# Nanobody substitutions against a DUF503 domain-containing protein

The target is a DUF503 domain-containing protein from Pseudomonadota.

Target sequence: MPFSRIDNLPEGTLDADVWVAVVSLHLPEAQSLKGRRALVHPIVERAAKAGFAAADLSKGDRWQRAELAFAAVGRPGSGLKDRLSLFVDDLSRDPRLALLDVALEER

Starting nanobody, numbered sequentially like the target: QVQLVESGGGLVQAGGSLRLSCAASGFTVSSYLMHWYRQAPGKEREWVAAISEGDGSTHYADSVKGRFTISRDNAKNTVYLQMNSLKPEDTAVYYCNVLVLPSPGNLGVYWGQGTQVTVSA

Here is the predicted structure of the unmutated complex.
């Protein structure tokens, strides 16, 4: 089928979904900023392997707290929210991490 | 509907014992990592103990190791915290907590209302 002029394109043809999860973590076994990094770094690596962008948003010297964001982009209906939810659920099963709060938002 | 209800708190003298209960509904406690937290007045919420899904491996904060025991009764869908050798420093509101995914895309973090534990000198 030939491409039509832009004014004839179906609504939503170039849509993408973006989902973000922001998690607040308590790290009871962390005893230093280095200890926090050692717990956070594998999480960021695991997110990347699962196809998510990840950011460590943690501020200050509170080494028993971490703030992380995870994001995905994909086609509408591709299950991004579900994939992010499953990833966060899997994180929550690590007894070294306590998830204090999660915000899961479409952007 | 996910709900957590703590009970068993009270006033006890130092050296005494209490058993806290966290009755859960809307999910199966053995399918999720369950936590106890506590919060003393003017302090941040502090992790106390956890029990893993499946095999029920237990984990404790250093401040309570050897004194507190987390357990569960799957038939009653309830998690317990047995607190022995209580100290005034254990005075806090105790909360149970879980993150559940009852269906894809329905992720939630849940806290109970808390139960007050007061340990007098």
């Amino acid at each position: 089928m030939p491409f039509s002029r832009i004014d004839n394109l179906p609504e939503g043809t170039l849509d993408a979904d973006v989902w973000v999860a922001v998690v607040s973590l308590h790290l009871p076994e962390a005893q230093s900023l280095k200890g926090r990094r050692a717990l956070v770094h594998p999480i960021v690596e695991r997110a990347a392997k699962a196809g998510f962008a990840a950011a460590d948003l943690s501020k200050g010297d509170r080494w028993q707290r971490a703030e992380l964001a995870f994001a995905a982009v994909g086609r509408p209906g591709s299950g991004l929210k579900d994939r992010l939810s499953l990833f966060v659920d899997d994180l929550s099963r690590d007894p070294r991490l306590a998830l204090l709060d999660v915000a899961l938002e479409e952007r | 509907q996910v709900q957590l209800v703590e009970s068993g708190g009270g006033l006890v003298q130092a050296g005494g014992s209490l058993r806290l209960s966290c009755a859960a509904s809307g999910f199966t406690v053995s399918s999720y990592l369950m936590h106890w937290y506590r919060q003393a007045p003017g302090k941040e919420r502090e992790w106390v103990a956890a029990i893993s899904e499946g095999d029920g491996s237990t984990h404790y904060a250093d401040s309570v190791k050897g004194r507190f025991t987390i357990s569960r009764d799957n038939a009653k869908n309830t998690v317990y915290l047995q607190m022995n050798s209580l100290k005034p420093e254990d005075t806090a509101v105790y909360y149970c907590n879980v993150l559940v995914l009852p269906s894809p895309g329905n992720l939630g973090v849940y806290w109970g209302q808390g139960t007050q534990v007061t340990v007098s000198a």

Every structure here, and every verdict on whether a substitution helps binding, is computed rather than measured.

## CDR3 along the target helix

The first candidate, L99K, is predicted to hurt binding. In the starting design, which is the incumbent, the binder's Leu99 in CDR3 rests against target Ser92 and the target's own Leu99, where a helix meets a strand. The lysine variant has no reliable pose, but burying a charge beside a target leucine is a plausible cost.

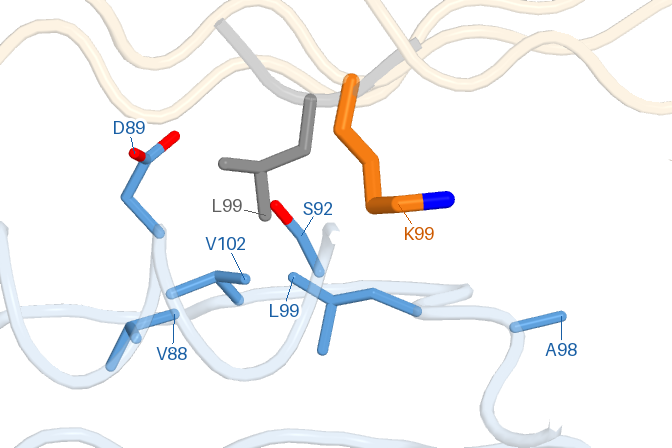
L99K near target Ser92 and Leu99, with the old side chain in gray, the new one in orange and target residues in blue. Each close-up shows one of several predicted models, with close polar atoms joined by dashes; the description keeps to bonds found in a majority of the models.

Introducing L107Y is expected to lower binding. Further along CDR3, Leu107 lies against Ser85, Val88 and Asp89 on the target helix. The model cannot settle on a complex with tyrosine, whose rigid ring may fit this surface less well than leucine does.

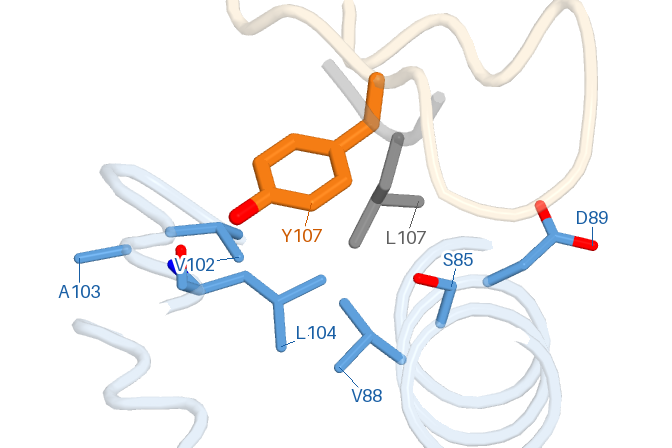
L107Y with target Ser85, Val88, Asp89 and Val102.

Variant G105L behaves as a compromised binder in the prediction. The binder's Gly105 uses its backbone to hydrogen bond with target Lys81 and Asp82. Glycine permits close approaches and unusual backbone angles, and leucine might spoil either, though its pose is too uncertain to tell.

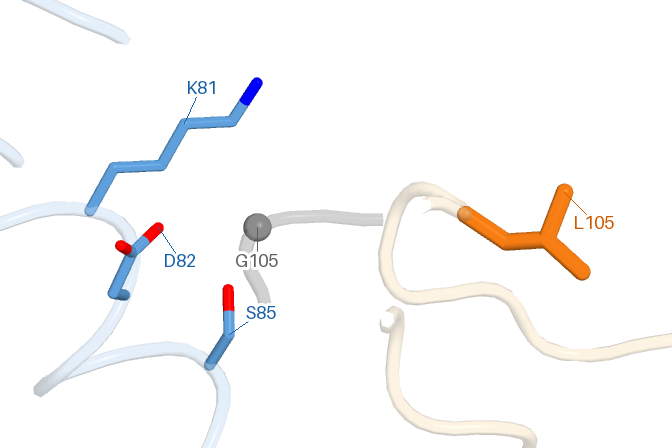
G105L, laid onto the earlier design's pose, beside target Lys81, Asp82 and Ser85.

## CDR1 and CDR2 around target Arg93

The L33H and E53D double variant probably binds less strongly, going by the model. Leu33 in CDR1 and Glu53 in CDR2 both lean on target Arg93, and Glu53 also forms a salt bridge with it. Histidine adds polarity and aspartate shortens the acid's reach, but with both changed and no dependable pose, neither can be singled out.

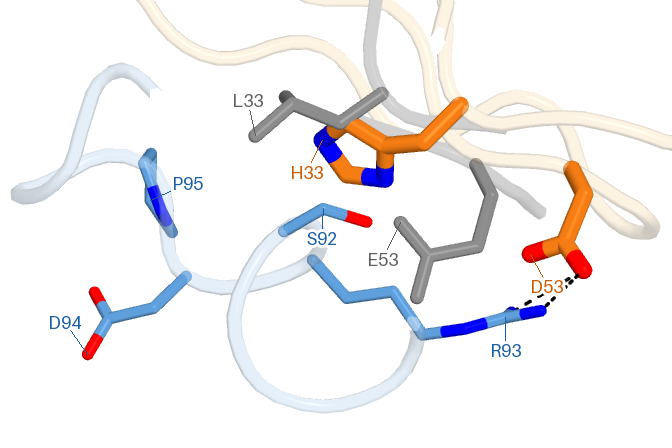
L33H and E53D near target Ser92, Arg93 and Pro95.

L33F alone seems to diminish predicted affinity. Phenylalanine keeps the binder's position 33 hydrophobic, yet no convincing complex emerges. The space beside target Arg93 may be too tight for a ring.

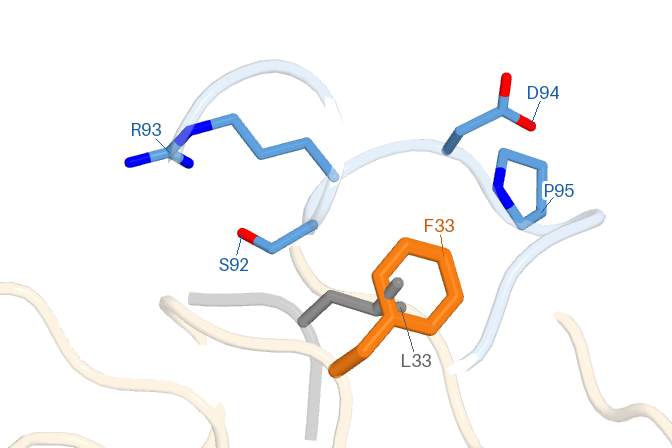
L33F beside target Arg93 and Pro95.

The next candidate, L33S, is computed to hurt binding. Serine should fit easily, but it offers little nonpolar surface to the stem of target Arg93, and its pose is unresolved. Together with phenylalanine, this suggests that the position cares about both shape and hydrophobicity.

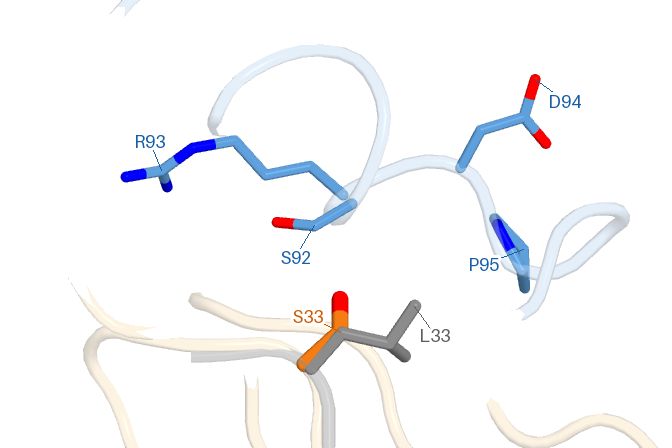
L33S with target Ser92, Arg93 and Pro95.

## The length of CDR3

Introducing L101F is predicted to lower binding. The binder's Leu101 nestles among target Ser85, Leu86 and Asp89 on the helix. No trustworthy placement is found with phenylalanine, so poor accommodation of the flat ring is only an inference.

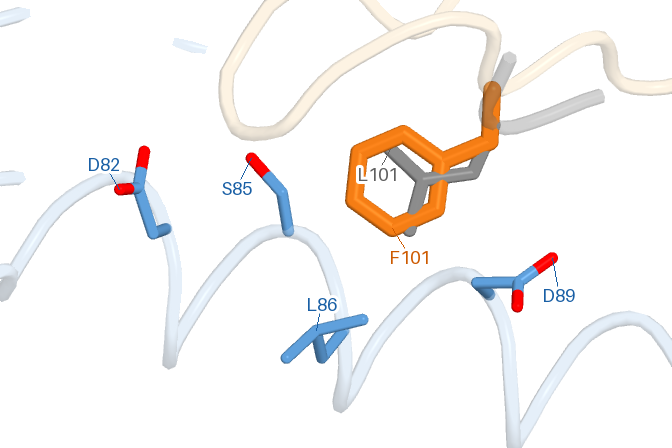
L101F among target Ser85, Leu86 and Asp89.

The variant carrying G105Y and L107R is modelled as a weaker binder. It replaces both the glycine that bonds to target Lys81 and Asp82 and the leucine that covers target Val88. Arginine could in principle pair with a nearby aspartate, but there is no firm pose to support that, or to divide the blame.

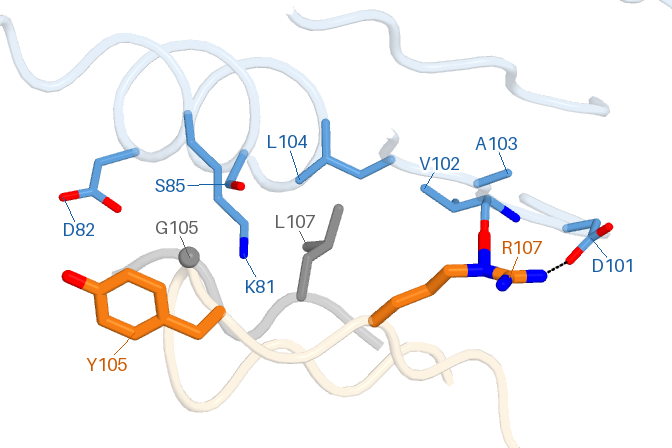
G105Y and L107R near target Lys81, Asp82, Ser85 and Val102.

Combining L99R with G105L probably weakens binding, according to the calculation. Arginine brings a positive charge to the spot against target Ser92 and Leu99, as lysine did, and the complex is again uncertain. Since G105L already fares worse alone, this says little about arginine itself. The starting design remains the incumbent.

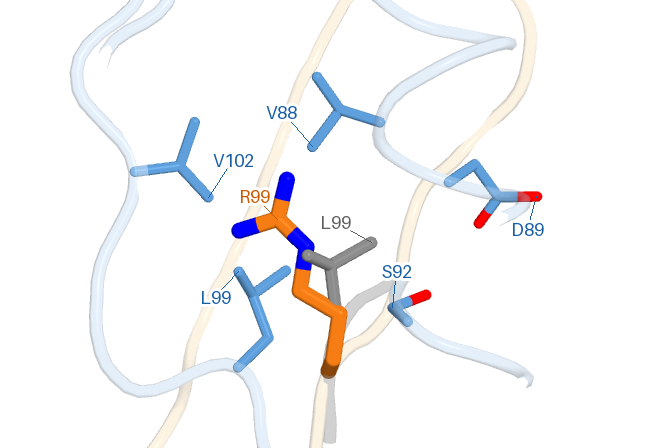
L99R beside target Asp89, Ser92 and Leu99.

## CDR2 and the contacts of CDR3

E53W with P102L seems to enhance predicted affinity, and the pair becomes the new incumbent. The binder's Trp53 gives up the salt bridge but still lies against target Arg93, and an indole is a good general partner for arginine. Position 102 in CDR3 makes no lasting target contact as either proline or leucine.

Elsewhere, the binder's Gly105 gains a backbone hydrogen bond to target Ser85, and its Val109 reaches target Leu100. Removing proline might let the loop resettle, but neither substitution is tested alone, so the credit belongs to the pair.

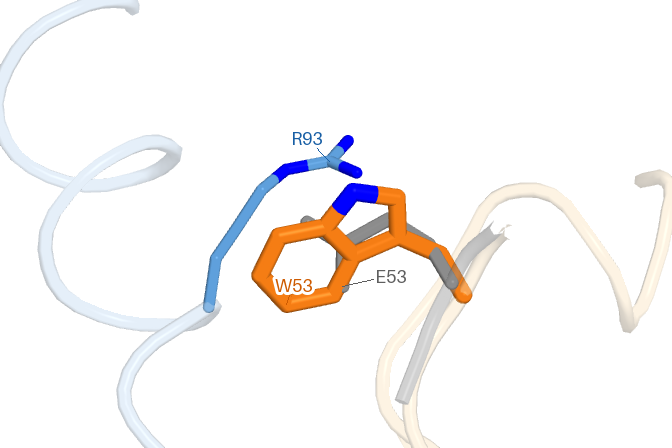
E53W against target Arg93.

On this incumbent, L99F is predicted to hurt binding. The ring keeps leucine's contacts with target Ser92 and Leu99 and adds Val88, Asp89 and Val102. The binder's Leu107 also picks up target Val102 while losing Asp89. That looks like fuller packing, so the contacts do not explain the decline.

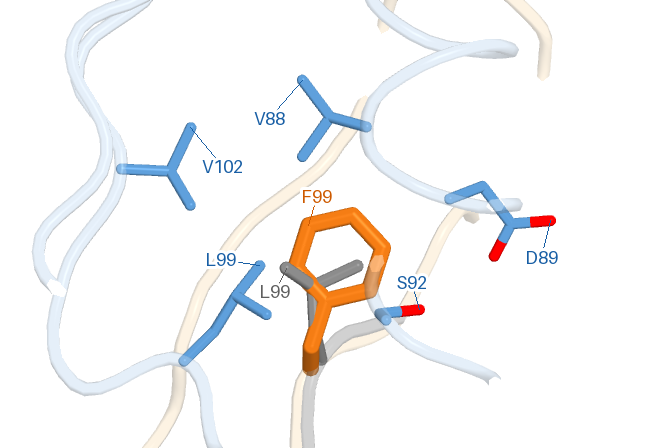
L99F among target Val88, Asp89, Ser92, Leu99 and Val102.

## The target strand and neighboring helix

Introducing H35S is expected to lower binding sharply. His35, at the end of CDR1, sits against Ala98 on the target strand. Serine gives no credible pose. Alanine has little side chain to offer, so the binder may need histidine's shape to fill the space between them.

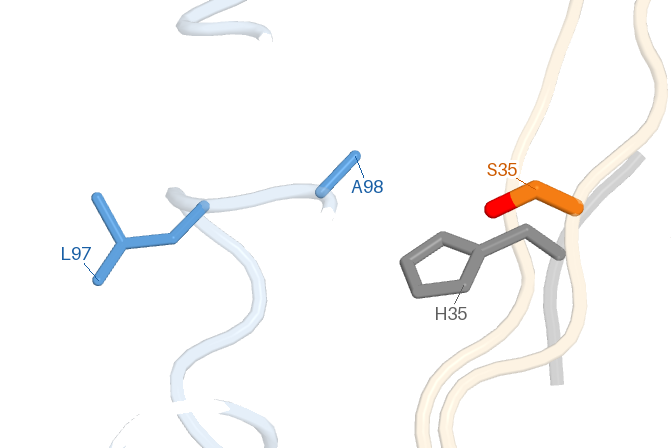
H35S near target Leu97 and Ala98.

The H35I and P104R variant is modelled as a severely compromised binder. It loses the histidine against target Ala98 and the CDR3 proline against target Asp82. Isoleucine beside alanine and arginine beside aspartate both sound reasonable, yet the complex cannot be placed with confidence. Either substitution could be responsible.

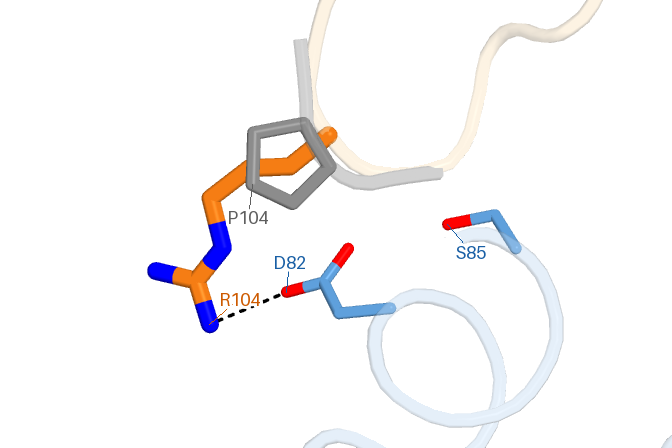
P104R near target Asp82 and Ser85.

The L107F variant probably binds far less strongly, on the computed evidence. Phenylalanine retains target Ser85, Val88 and Asp89 and reaches Val102. However, the binder's Val109 loses target Val102, and its framework Tyr37 loses target Leu100. The ring may gain its contact by displacing neighbors from the strand. As tyrosine also fares worse here, the position appears to prefer leucine to an aromatic.

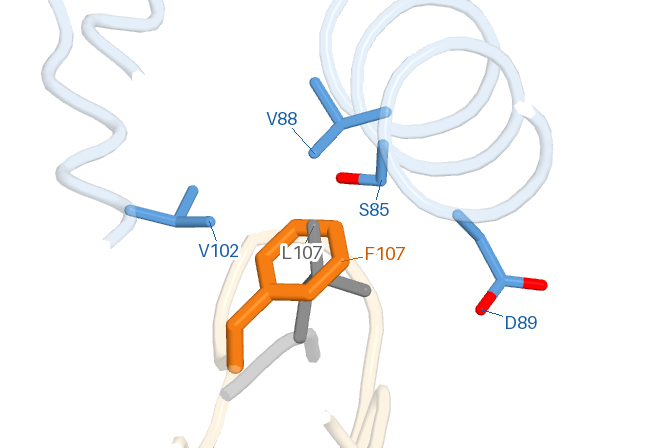
L107F against target Ser85, Val88, Asp89 and Val102.

L99F paired with P104N seems to diminish predicted affinity greatly. L99F alone gives a defined complex on this incumbent, whereas adding asparagine leaves none that can be trusted. The binder's Pro104 may therefore help shape the loop as well as touch target Asp82, although it is never replaced on its own.

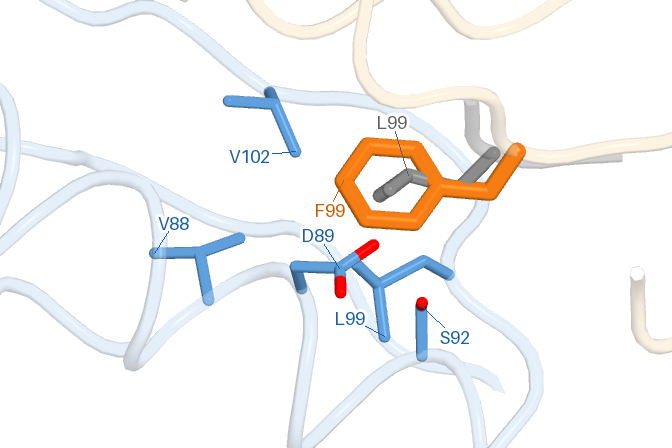
L99F with target Val88, Ser92, Leu99 and Val102.

## The helix end and the helix–strand junction

The candidate L33V is computed to help binding and takes over as the incumbent, keeping E53W and P102L. By now the binder's Leu33 touches target Pro95 as well as Arg93, and valine preserves both, so the contacts alone do not account for the gain. A compact hydrophobic side chain may simply fit best. That would agree with the phenylalanine, serine and histidine results, though those come from the starting background.

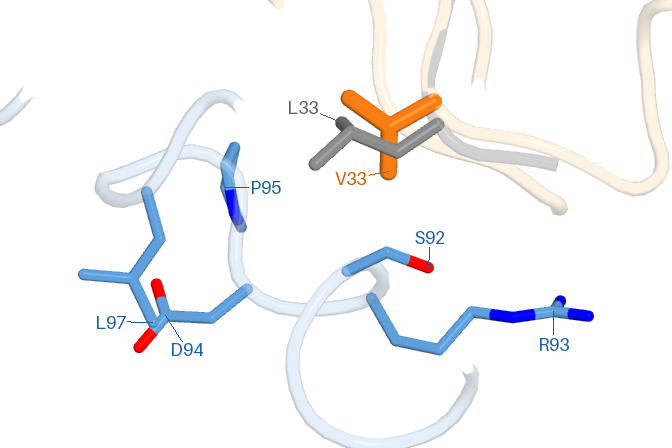
L33V beside target Arg93 and Pro95.

Introducing L99F on this background is predicted to raise binding, and it is carried forward. As before, the ring extends from target Ser92 and Leu99 to Val88, Asp89 and Val102, while the binder's Leu107 trades target Asp89 for Val102. This time the binder's Trp53 also gains a hydrogen bond to the backbone of target Arg93. Binder Tyr32 loses its contact with that arginine, and binder Arg45 loses a backbone hydrogen bond to target Arg65.

The only sequence difference from the earlier L99F single substitution is Val33. Perhaps the smaller residue lets the binder settle so that the ring's extra packing pays off, but the contacts do not establish a mechanism.

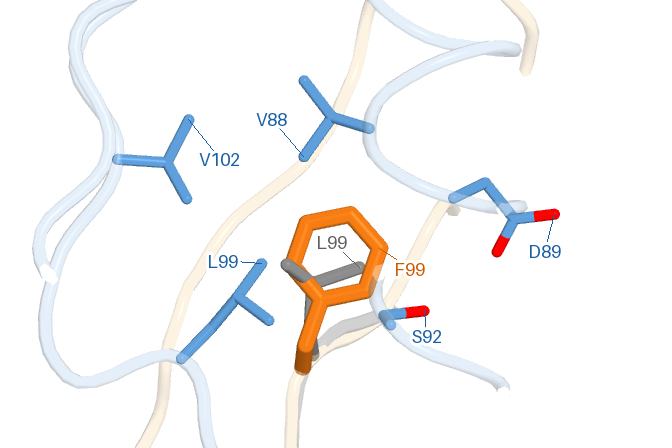
L99F within reach of target Val88, Asp89, Ser92, Leu99 and Val102.

## The proline loop and the base of CDR3

The variant with H59F and N97F behaves as an improved binder in the model and becomes the incumbent. In CDR2, His59 touches target Pro95, and Phe59 extends that contact to Arg96. At the base of CDR3, Asn97 only grazes target Ala98 and Leu99, whereas Phe97 sits against target Leu99 and Leu100. Both exchanges put a nonpolar ring on hydrophobic surface, so either or both could contribute.

Around them, binder Tyr32 regains target Arg93 and binder Ser52 meets target Pro95. The binder's Tyr37, Phe99 and Val109 let go of target Ala98, Asp89 and Leu99, respectively.

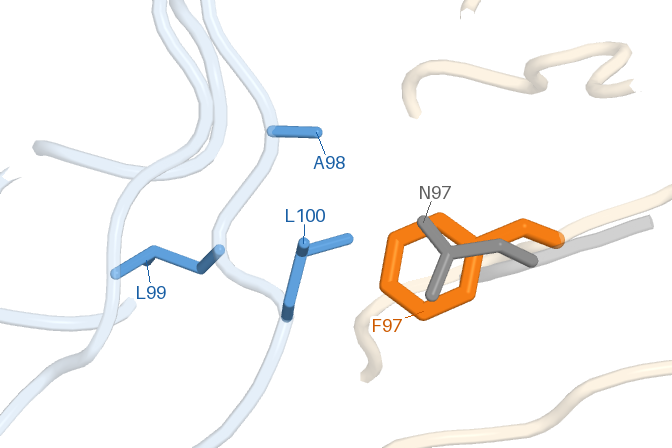
N97F beside target Ala98, Leu99 and Leu100.

## The CDR3 turn

The G105T variant probably binds less strongly in the prediction, so the incumbent stays. The binder's Gly105 hydrogen bonds through its backbone to target Ser85, while threonine merely brushes target Lys81. Binder Pro104 takes over the bond to Ser85, and binder Tyr37 and Phe99 recover target Ala98 and Asp89. However, binder Leu107 comes away from target Ser85 and Val88. A side chain at 105 appears to disturb how the loop lies on the helix, consistent with the leucine and tyrosine candidates.

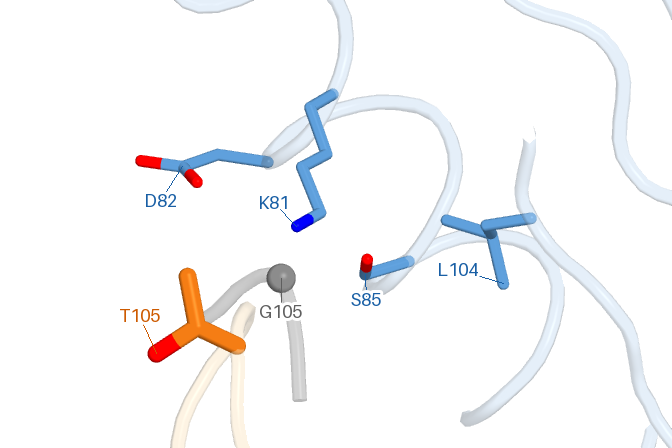
G105T near target Lys81, Asp82 and Ser85.

## The assembled interface

The best design overall carries L33V, E53W, H59F, N97F, L99F and P102L. It is predicted to bind far better than the start, with a confidently modelled interface.

Final sequence: QVQLVESGGGLVQAGGSLRLSCAASGFTVSSYVMHWYRQAPGKEREWVAAISWGDGSTFYADSVKGRFTISRDNAKNTVYLQMNSLKPEDTAVYYCFVFVLLSPGNLGVYWGQGTQVTVSA

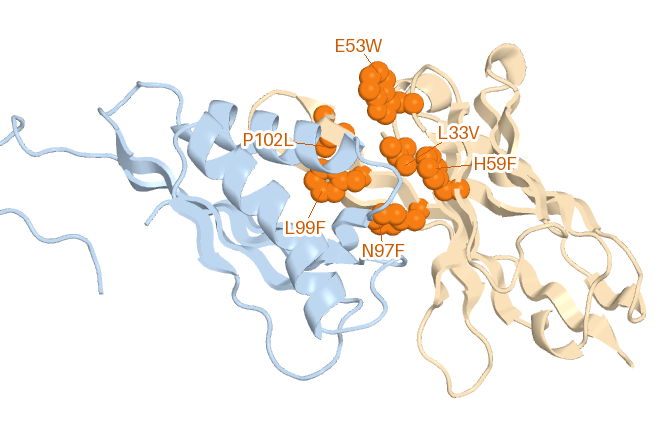
The whole final complex, with the target in pale blue, the binder in pale orange and side chains that differ from the start as orange spheres.

## What this target wants from a binder

The predictions favor nonpolar coverage of target Val88, Leu99, Leu100 and Val102, across the helix and strand. The binder supplies this with Phe97, Phe99, Leu107, Val109 and Trp111. Phe99 depends on context, helping only once Val33 is present.

Around target Arg93 and Pro95, they favor a compact hydrophobic residue at binder position 33, with aromatics at 53 and 59. The Glu53 salt bridge appears dispensable, although Trp53 and Phe59, like Phe97, each arrive with a partner substitution. Binder Ser31 and Tyr32 complete the contacts with Arg93.

Along the target helix, the models favor keeping binder Leu101, Leu107 and Gly105, and more tentatively Pro104. The binder's His35 is worth retaining against target Ala98. Framework contacts from binder Tyr37, Glu44 and Trp47 to target His26, Arg62 and Pro28, respectively, remain untested.

The predictions disfavor positive charge at binder position 99, rings at 33, 101 or 107, serine at 33 or 35, and every side chain tried at 105. Extra contacts alone are a poor guide, so check what a larger residue costs its neighbors, and retest promising chemistry when the background changes.